Interviewer: The target is a (2Fe-2S) ferredoxin domain-containing protein from Comamonadaceae, possibly just one domain of it: MKLETFKFKRIVVVCADCEDRSDGPRHLSSKSATKELRRLSADSPVRARVTRTRCLGLCPHKALAAVALGESLPAMSAEMDDEADLRVLARYAFGPDGVKR

The starting design is a 94-residue minibinder: SEEEDKIDIAASILKILAENADSRVAVKALGGALEDTFRALPPEAIFENREVFEEGFRRVLGLSEPLPVPDSPEGAKAFFTAKARDLYDDAMRQ

Structure prediction before any mutation:
């Protein structure tokens, strides 16, 4: 097993503006989702960063927008309703760096 | 330190963007995050690492010639911050 593959940088960017919409998320806030994603990333075998930024242009109905990507990890947008969705995103973003046998 | 973390974040964003420059969603998200990161860094830290950032932007933009990074801390910060903003703005227009 090569340790270098576990050093890929992963990043999740959470929309800071979604909760300002009248039809914004009902079960998540940008800050609470960021905190939970950071907690989930702490158990990850890859080094990951979670940060917030301005509008992502997605505007999901009653959901929080985020984007996950990294070295050798295709960009994926997420429209998240609740904490179960955060865990799905975390499994994508913070899982193994794609080391293949 | 927090500064070293932010340098690493900016460098990592540029590497990731170079692999995802055709993704409008990625460029919007990471261009915004990159701009925010440069704005939070002191000019001296940006300047000390300007070669890493210049190479990163060059790869993202698909250019073979070195970018004209100013030879001063304040100039380098303004330059890289503006480049990150340009990435975000261009992605939002499409």
């Amino acid at each position: 097993m090569k340790l270098e593959t576990f050093k890929f940088k992963r990043i999740v960017v959470v929309c800071a503006d979604c909760e300002d919409r009248s039809d914004g998320p009902r079960h998540l806030s940008s800050k609470s989702a960021t905190k939970e994603l950071r907690r989930l990333s702490a158990d990850s075998p890859v080094r990951a960063r979670v940060t917030r930024t301005r509008c992502l242009g997605l505007c999901p109905h009653k959901a929080l927008a985020a984007v996950a990507l990294g070295e050798s990890l295709p960009a994926m947008s997420a429209e998240m309703d609740d904490e179960a969705d955060l865990r799905v995103l975390a499994r994508y973003a913070f899982g193994p760096d794609g080391v293949k046998r | 330190s927090e500064e070293e973390d932010k340098i690493d974040i900016a460098a990592s964003i540029l590497k990731i963007l170079a692999e995802n420059a055709d993704s409008r969603v990625a460029v919007k998200a990471l261009g915004g995050a990159l701009e925010d990161t440069f704005r939070a860094l002191p000019p001296e830290a940006i300047f000390e690492n300007r070669e890493v950032f210049e190479e990163g932007f060059r790869r993202v933009l698909g250019l073979s010639e070195p970018l004209p990074v100013p030879d001063s801390p304040e100039g380098a910060k303004a330059f890289f911050t503006a480049k990150a903003r340009d990435l975000y703005d261009d992605a939002m227009r499409q």

How does it sit on the target?

Designer: Every structure and binding effect here is computed, not measured. The binder's I13, I16, V25, A29 and L30, on helices 1 and 2, cover a hydrophobic patch on the target's strands that includes I11, V13, V67 and L69. The binder's E35 and D36 form salt bridges with target R54. This design is our first template, the best so far, against which a mutant is compared.

Interviewer: Binder D8, in helix 1, has no stable contact. Is binding lower or higher after D8->S?

Designer: Higher, by prediction, so this becomes the template. The serine rests against target K7, binder S12 hydrogen-bonds to that lysine's backbone, and binder I16 reaches target F8. A smaller, uncharged residue may let the target's N-terminal loop settle against the helix.

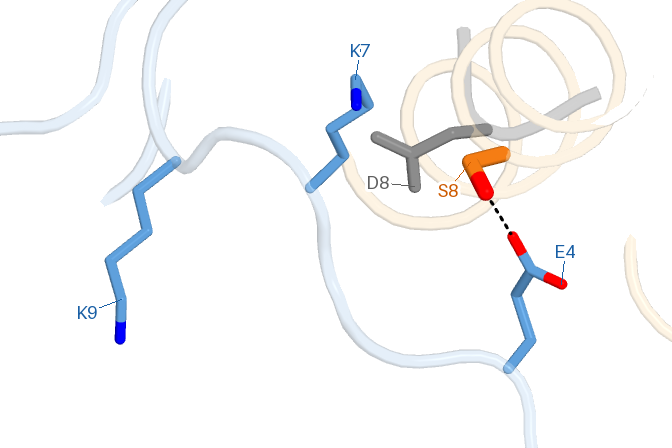
D8->S, with the old side chain in gray, the new one in orange, and target E4, K7 and K9 in blue. In every panel, a dashed line is a polar contact in that particular model; the description keeps to bonds found in a majority of the models.

Interviewer: In helix 2, the backbone of binder G32 hydrogen-bonds to target T53. Is G32->Q harmful or helpful?

Designer: Harmful, the model suggests. Glutamine bonds to the backbone of target R54 and C55, but binder N20 leaves target L69 and binder Y88 leaves R54. The added bulk probably disturbs a close fit, so glycine stays.

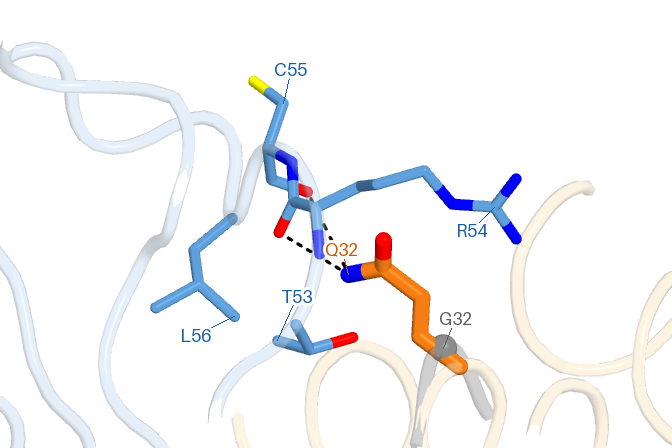
G32->Q beside target T53, R54, C55 and L56.

Interviewer: Binder D89, in helix 4, makes no lasting contact. After D89->E, does the binder hold the target more or less avidly?

Designer: Apparently neither; predicted binding is unchanged, and so is the template. Glutamate keeps the charge and also finds no partner. A like-charge approach between binder R85 and target R54 disappears without evident benefit.

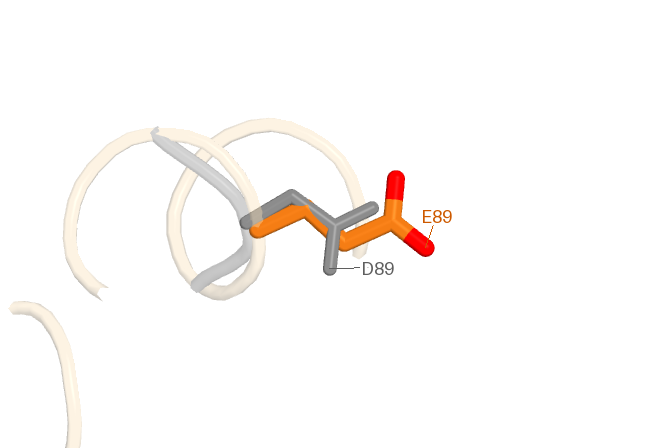
D89->E, with no target residue near enough to draw.

Interviewer: Binder S23, in a loop, only grazes target A75. Does S23->P weaken or strengthen the association?

Designer: It is predicted to weaken it, so serine stays. Proline has no stable contact, and binder I16, N20 and V25 lose target F8, L69 and V67, respectively. Its rigid ring may distort the turn between helices 1 and 2.

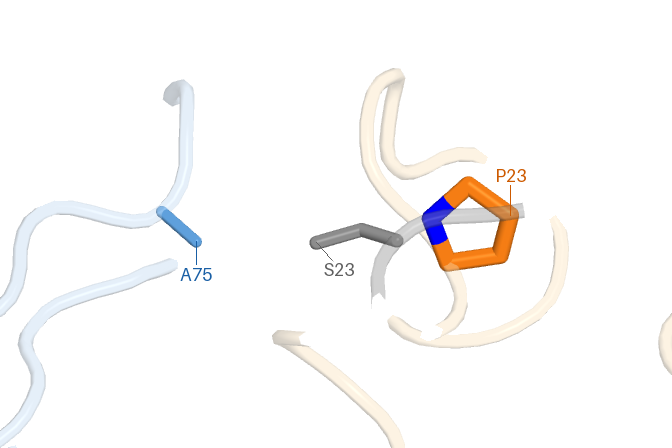
S23->P near target A75.

Interviewer: Binder K28, in helix 2, hydrogen-bonds to the backbone of target L56. Would K28->F strengthen the grip?

Designer: No, the computed grip is far weaker, and the edit is dropped. The model cannot place this mutant reliably, so there are no contacts to interpret. The ring may not fit, but that is a guess.

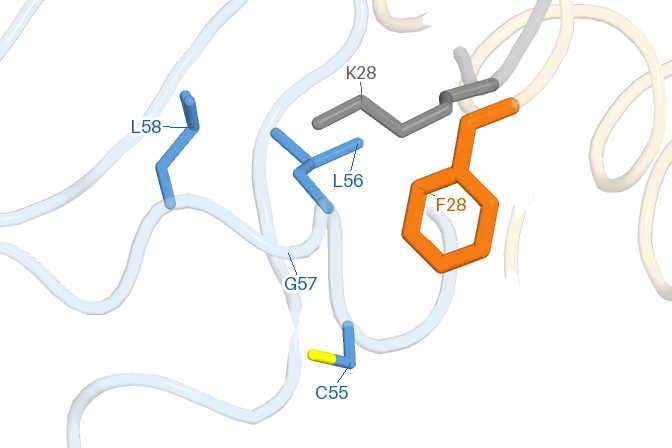
K28->F beside target C55, L56, G57 and L58.

Interviewer: Binder D36, in helix 2, hydrogen-bonds to target T53 as well as pairing with R54. Which binds more tightly, the D36->Q mutant or the template?

Designer: The template, by a wide predicted margin. Glutamine still touches both residues but makes neither bond. Helix 2 picks up other contacts, including backbone bonds to T53, while helix 1 loses contacts with target K7 and F8. The negative charge probably anchors the whole arrangement.

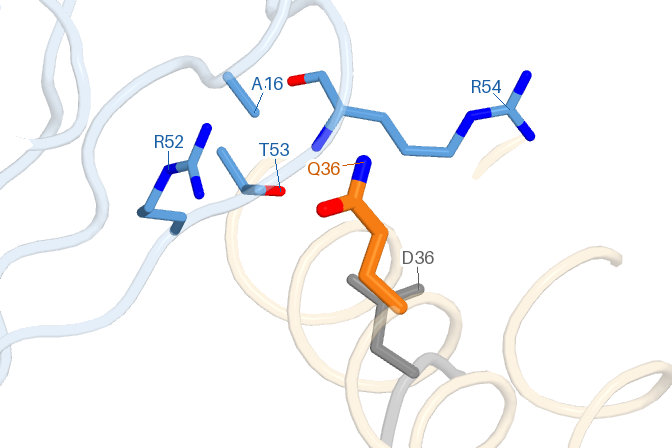
D36->Q with target R52, T53 and R54.

Interviewer: In helix 1, binder S8 touches target K7, and binder I9 touches target F8 and R49. Is binding lower or higher after S8->A and I9->F together?

Designer: Far higher in the prediction, and both enter the template. Alanine meets target L3, K7 and F8, while phenylalanine lies among target F8, I11, R49 and T51. Binder E2 gains a salt bridge to R49, though binder I13 and I16 each lose a contact. The ring plausibly fills its site better, but this mutant cannot separate the two edits.

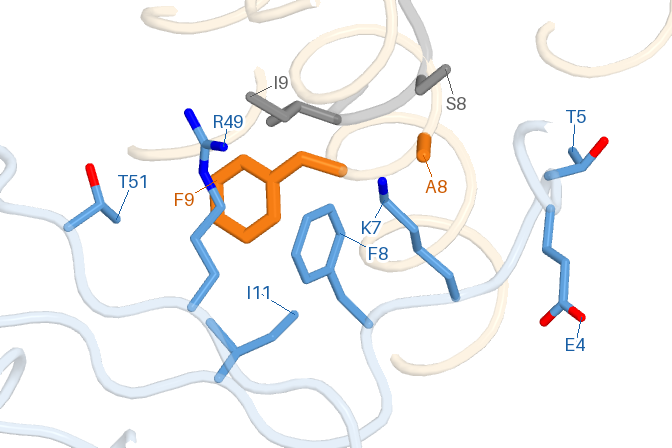
S8->A and I9->F with target K7, F8, I11, R49 and T51.

Interviewer: Binder K15, in helix 1, lies against target F6, near target K9, and forms a salt bridge with target E71. Is K15->F harmful or helpful?

Designer: Harmful, as modelled, so lysine stays. The ring keeps only the F6 contact. Binder A11 also loses target T5 and F6, and binder K28 no longer nestles against target L56. The salt bridge seems to outweigh any repulsion from K9.

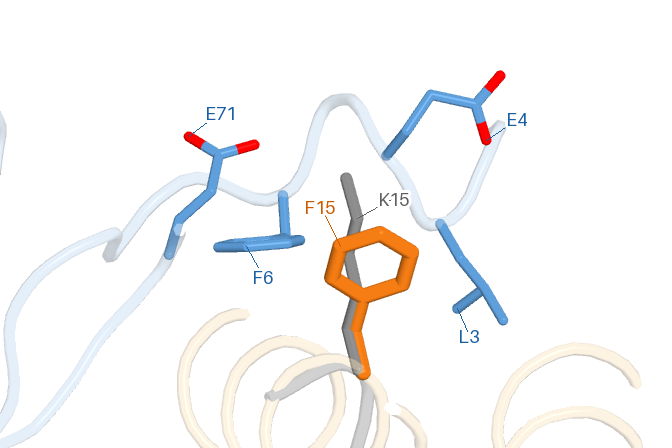
K15->F with target L3, E4, F6 and E71.

Interviewer: Binder K6, in helix 1, just brushes target R49. After K6->N, is binding more or less avid?

Designer: Neither, by the computation, and the template stands. Asparagine and the backbone of binder D5 both hydrogen-bond to R49, but binder E2 loses its salt bridge there. The changes may cancel.

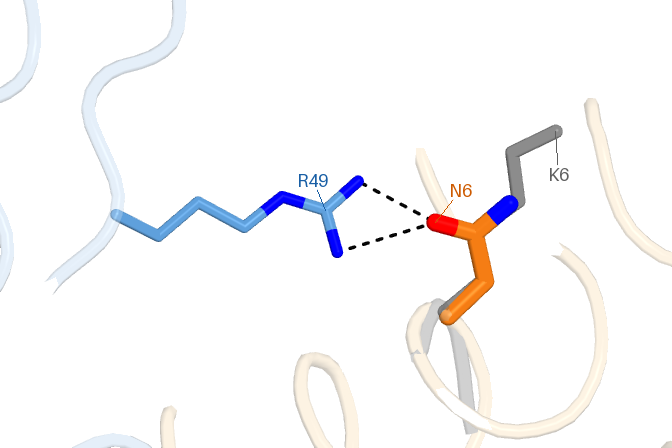
K6->N beside target R49.

Interviewer: In helix 1, binder D5 forms a salt bridge with target K7 and touches target F8. Binder S12 also touches F8 and bonds to its backbone. Do D5->W and S12->Y together weaken or strengthen the association?

Designer: They greatly weaken the predicted association, and neither is kept. Tryptophan leans on target R49, while tyrosine bonds to the backbone of target F8, K9 and E71. Yet the salt bridges from binder positions 2 and 5 vanish, and binder A8 loses target K7 and F8. Bulk may displace the target's loop, though either edit could be responsible.

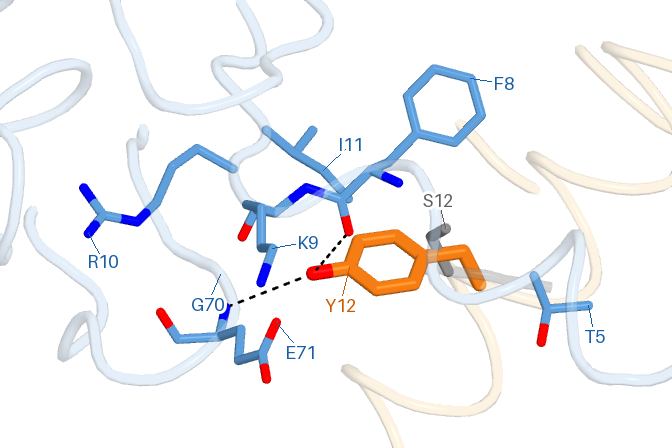
S12->Y with target F8, K9, I11 and E71.

Interviewer: Binder I13, in helix 1, now hardly reaches target I11. Would I13->A strengthen the grip?

Designer: No, expected binding stays roughly where it was, and isoleucine remains. Alanine also just skims I11, so this position seems to add little in this template.

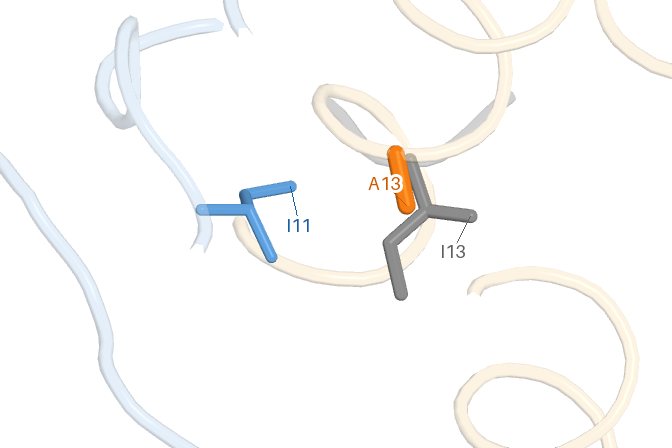
I13->A near target I11.

Interviewer: Binder A8 touches target L3, K7 and F8, while binder F80, in helix 4, has no regular target partner. Which binds more tightly, the template or a mutant with A8->S and F80->L?

Designer: Neither; they are modelled as equivalent, so the template holds. Serine keeps K7 and F8 and bonds to the backbone of target T5 and K7, while leucine stays off the interface. Either small residue seems to suit position 8, hinting that I9->F supplies most of the earlier gain.

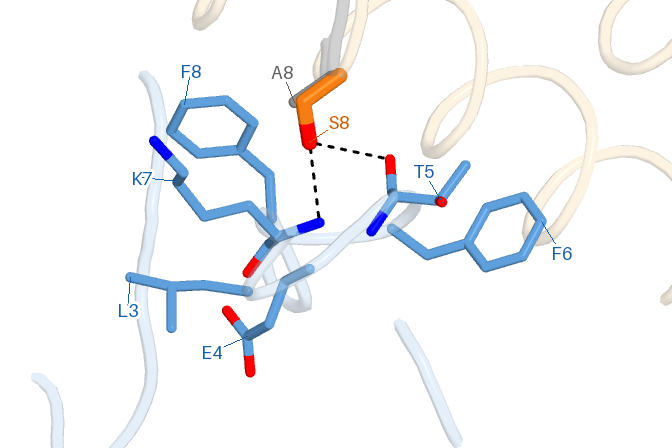
A8->S beside the target loop from L3 to F8.

Interviewer: Binder V52, in helix 3, sits against target T5 and F6. Is binding lower or higher after V52->I?

Designer: Essentially the same in the prediction, so valine stays. Isoleucine meets the same two residues, and its extra carbon apparently adds nothing.

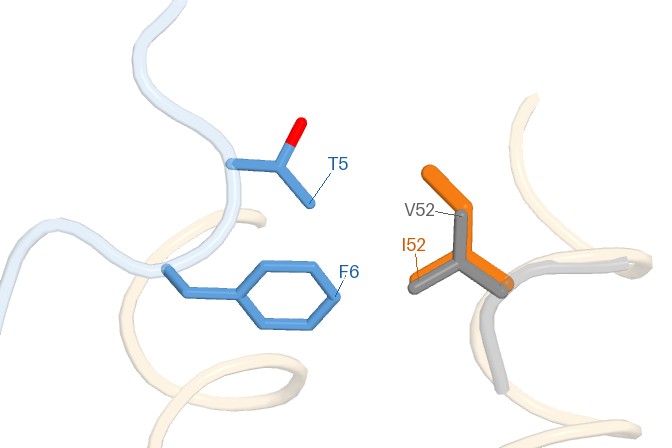
V52->I with target T5 and F6.

Interviewer: The binder's loop residues S64 and V69 have no persistent target contacts. Are S64->E and V69->L together harmful or helpful?

Designer: Neither, the model suggests, and they are not carried forward. The new residues do not engage the target either, which probably explains it.

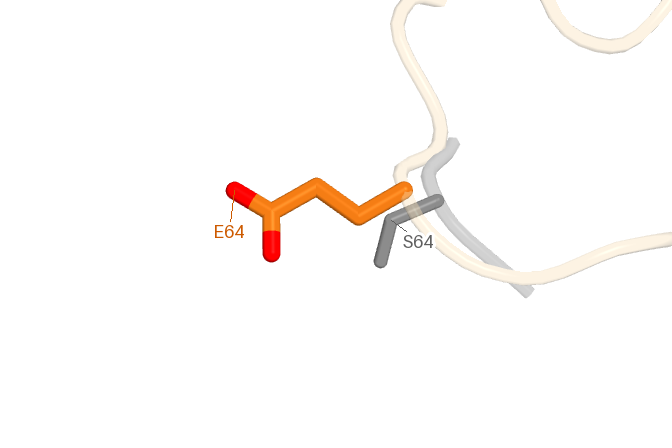
S64->E, with no target residue within drawing range.

Interviewer: Binder F9 lies among target F8, I11, R49 and T51. After F9->Q, does the binder hold on more or less avidly?

Designer: Far less avidly, by prediction, so phenylalanine stays. Glutamine keeps F8 and hydrogen-bonds to R49, but loses I11 and T51. Binder E2, D5 and A8 lose contacts too. A polar bond seems a poor substitute for the ring's broad nonpolar surface.

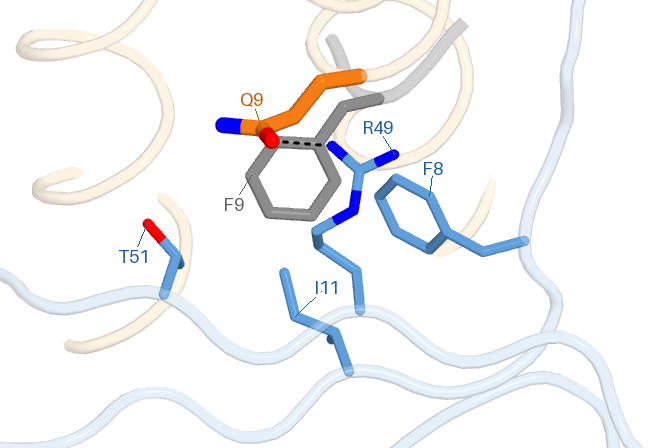
F9->Q among target F8, I11, R49 and T51.

Interviewer: Binder K28 now both touches target L56 and bonds to its backbone. Does K28->I weaken or strengthen the association?

Designer: It strengthens the modelled association and joins the template. Isoleucine gives up the hydrogen bond but stays against L56. A compact, branched hydrophobic residue may suit that leucine better than either charged lysine or a large phenylalanine ring.

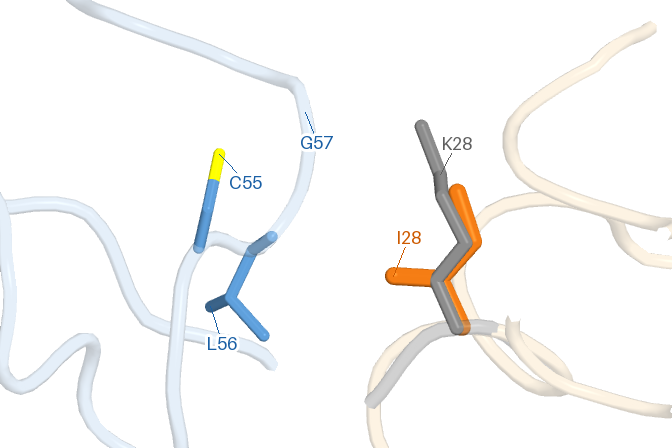
K28->I beside target C55, L56 and G57.

Interviewer: Binder F9 still touches target F8, I11, R49 and T51. Would F9->Y strengthen the grip?

Designer: No, computed binding stays about level, and the template keeps phenylalanine. Tyrosine preserves those contacts and adds a hydrogen bond to T51, so the ring appears to be what matters.

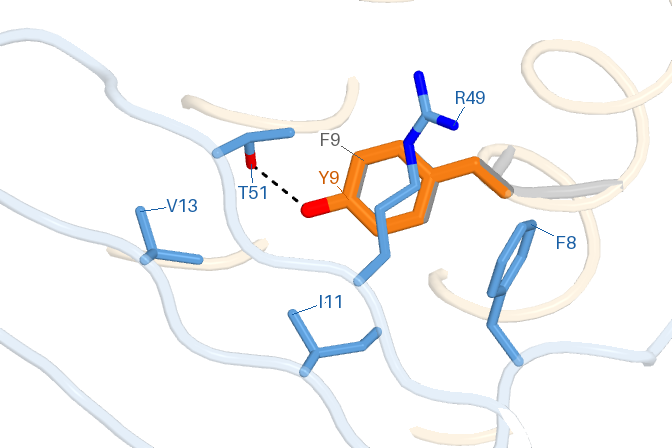
F9->Y among target F8, I11, V13, R49 and T51.

Interviewer: Which design is best overall?

Designer: The one with D8->A, I9->F and K28->I relative to the start. Its interface is modelled with confidence, and it is predicted to bind far better than the starting design: SEEEDKIAFAASILKILAENADSRVAVIALGGALEDTFRALPPEAIFENREVFEEGFRRVLGLSEPLPVPDSPEGAKAFFTAKARDLYDDAMRQ

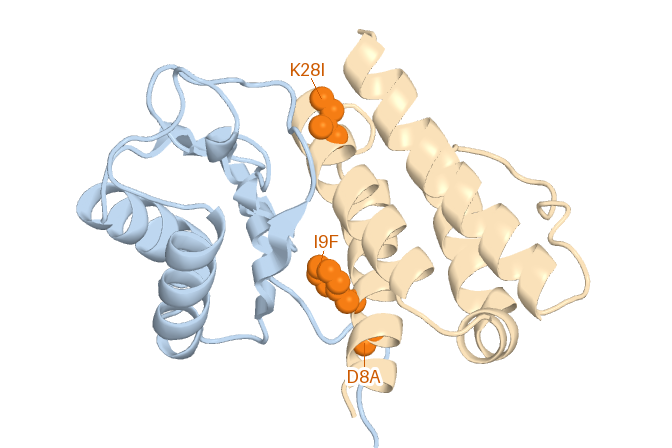
The final complex, with the target in pale blue, the binder in pale orange, and side chains that differ from the start as orange spheres.

Interviewer: What does this target want from a binder?

Designer: The predictions favor an aromatic ring at binder position 9, set among target F8, I11, R49 and T51, and alanine or serine at position 8, beside the target's N-terminal loop. They favor isoleucine at 28 against target L56, glycine at 32 close to target T53, aspartate at 36 for target T53 and R54, and lysine at 15 for target E71. Binder I16, V25, A29 and L30 cover the hydrophobic strands, although no mutant tests them.

They disfavor glutamine at binder positions 9, 32 or 36, phenylalanine at 15 or 28, proline at 23, and large aromatics at 5 and 12 together. Edits away from the interface change little, and extra hydrogen bonds do not appear to repay the loss of close packing or a well-placed salt bridge.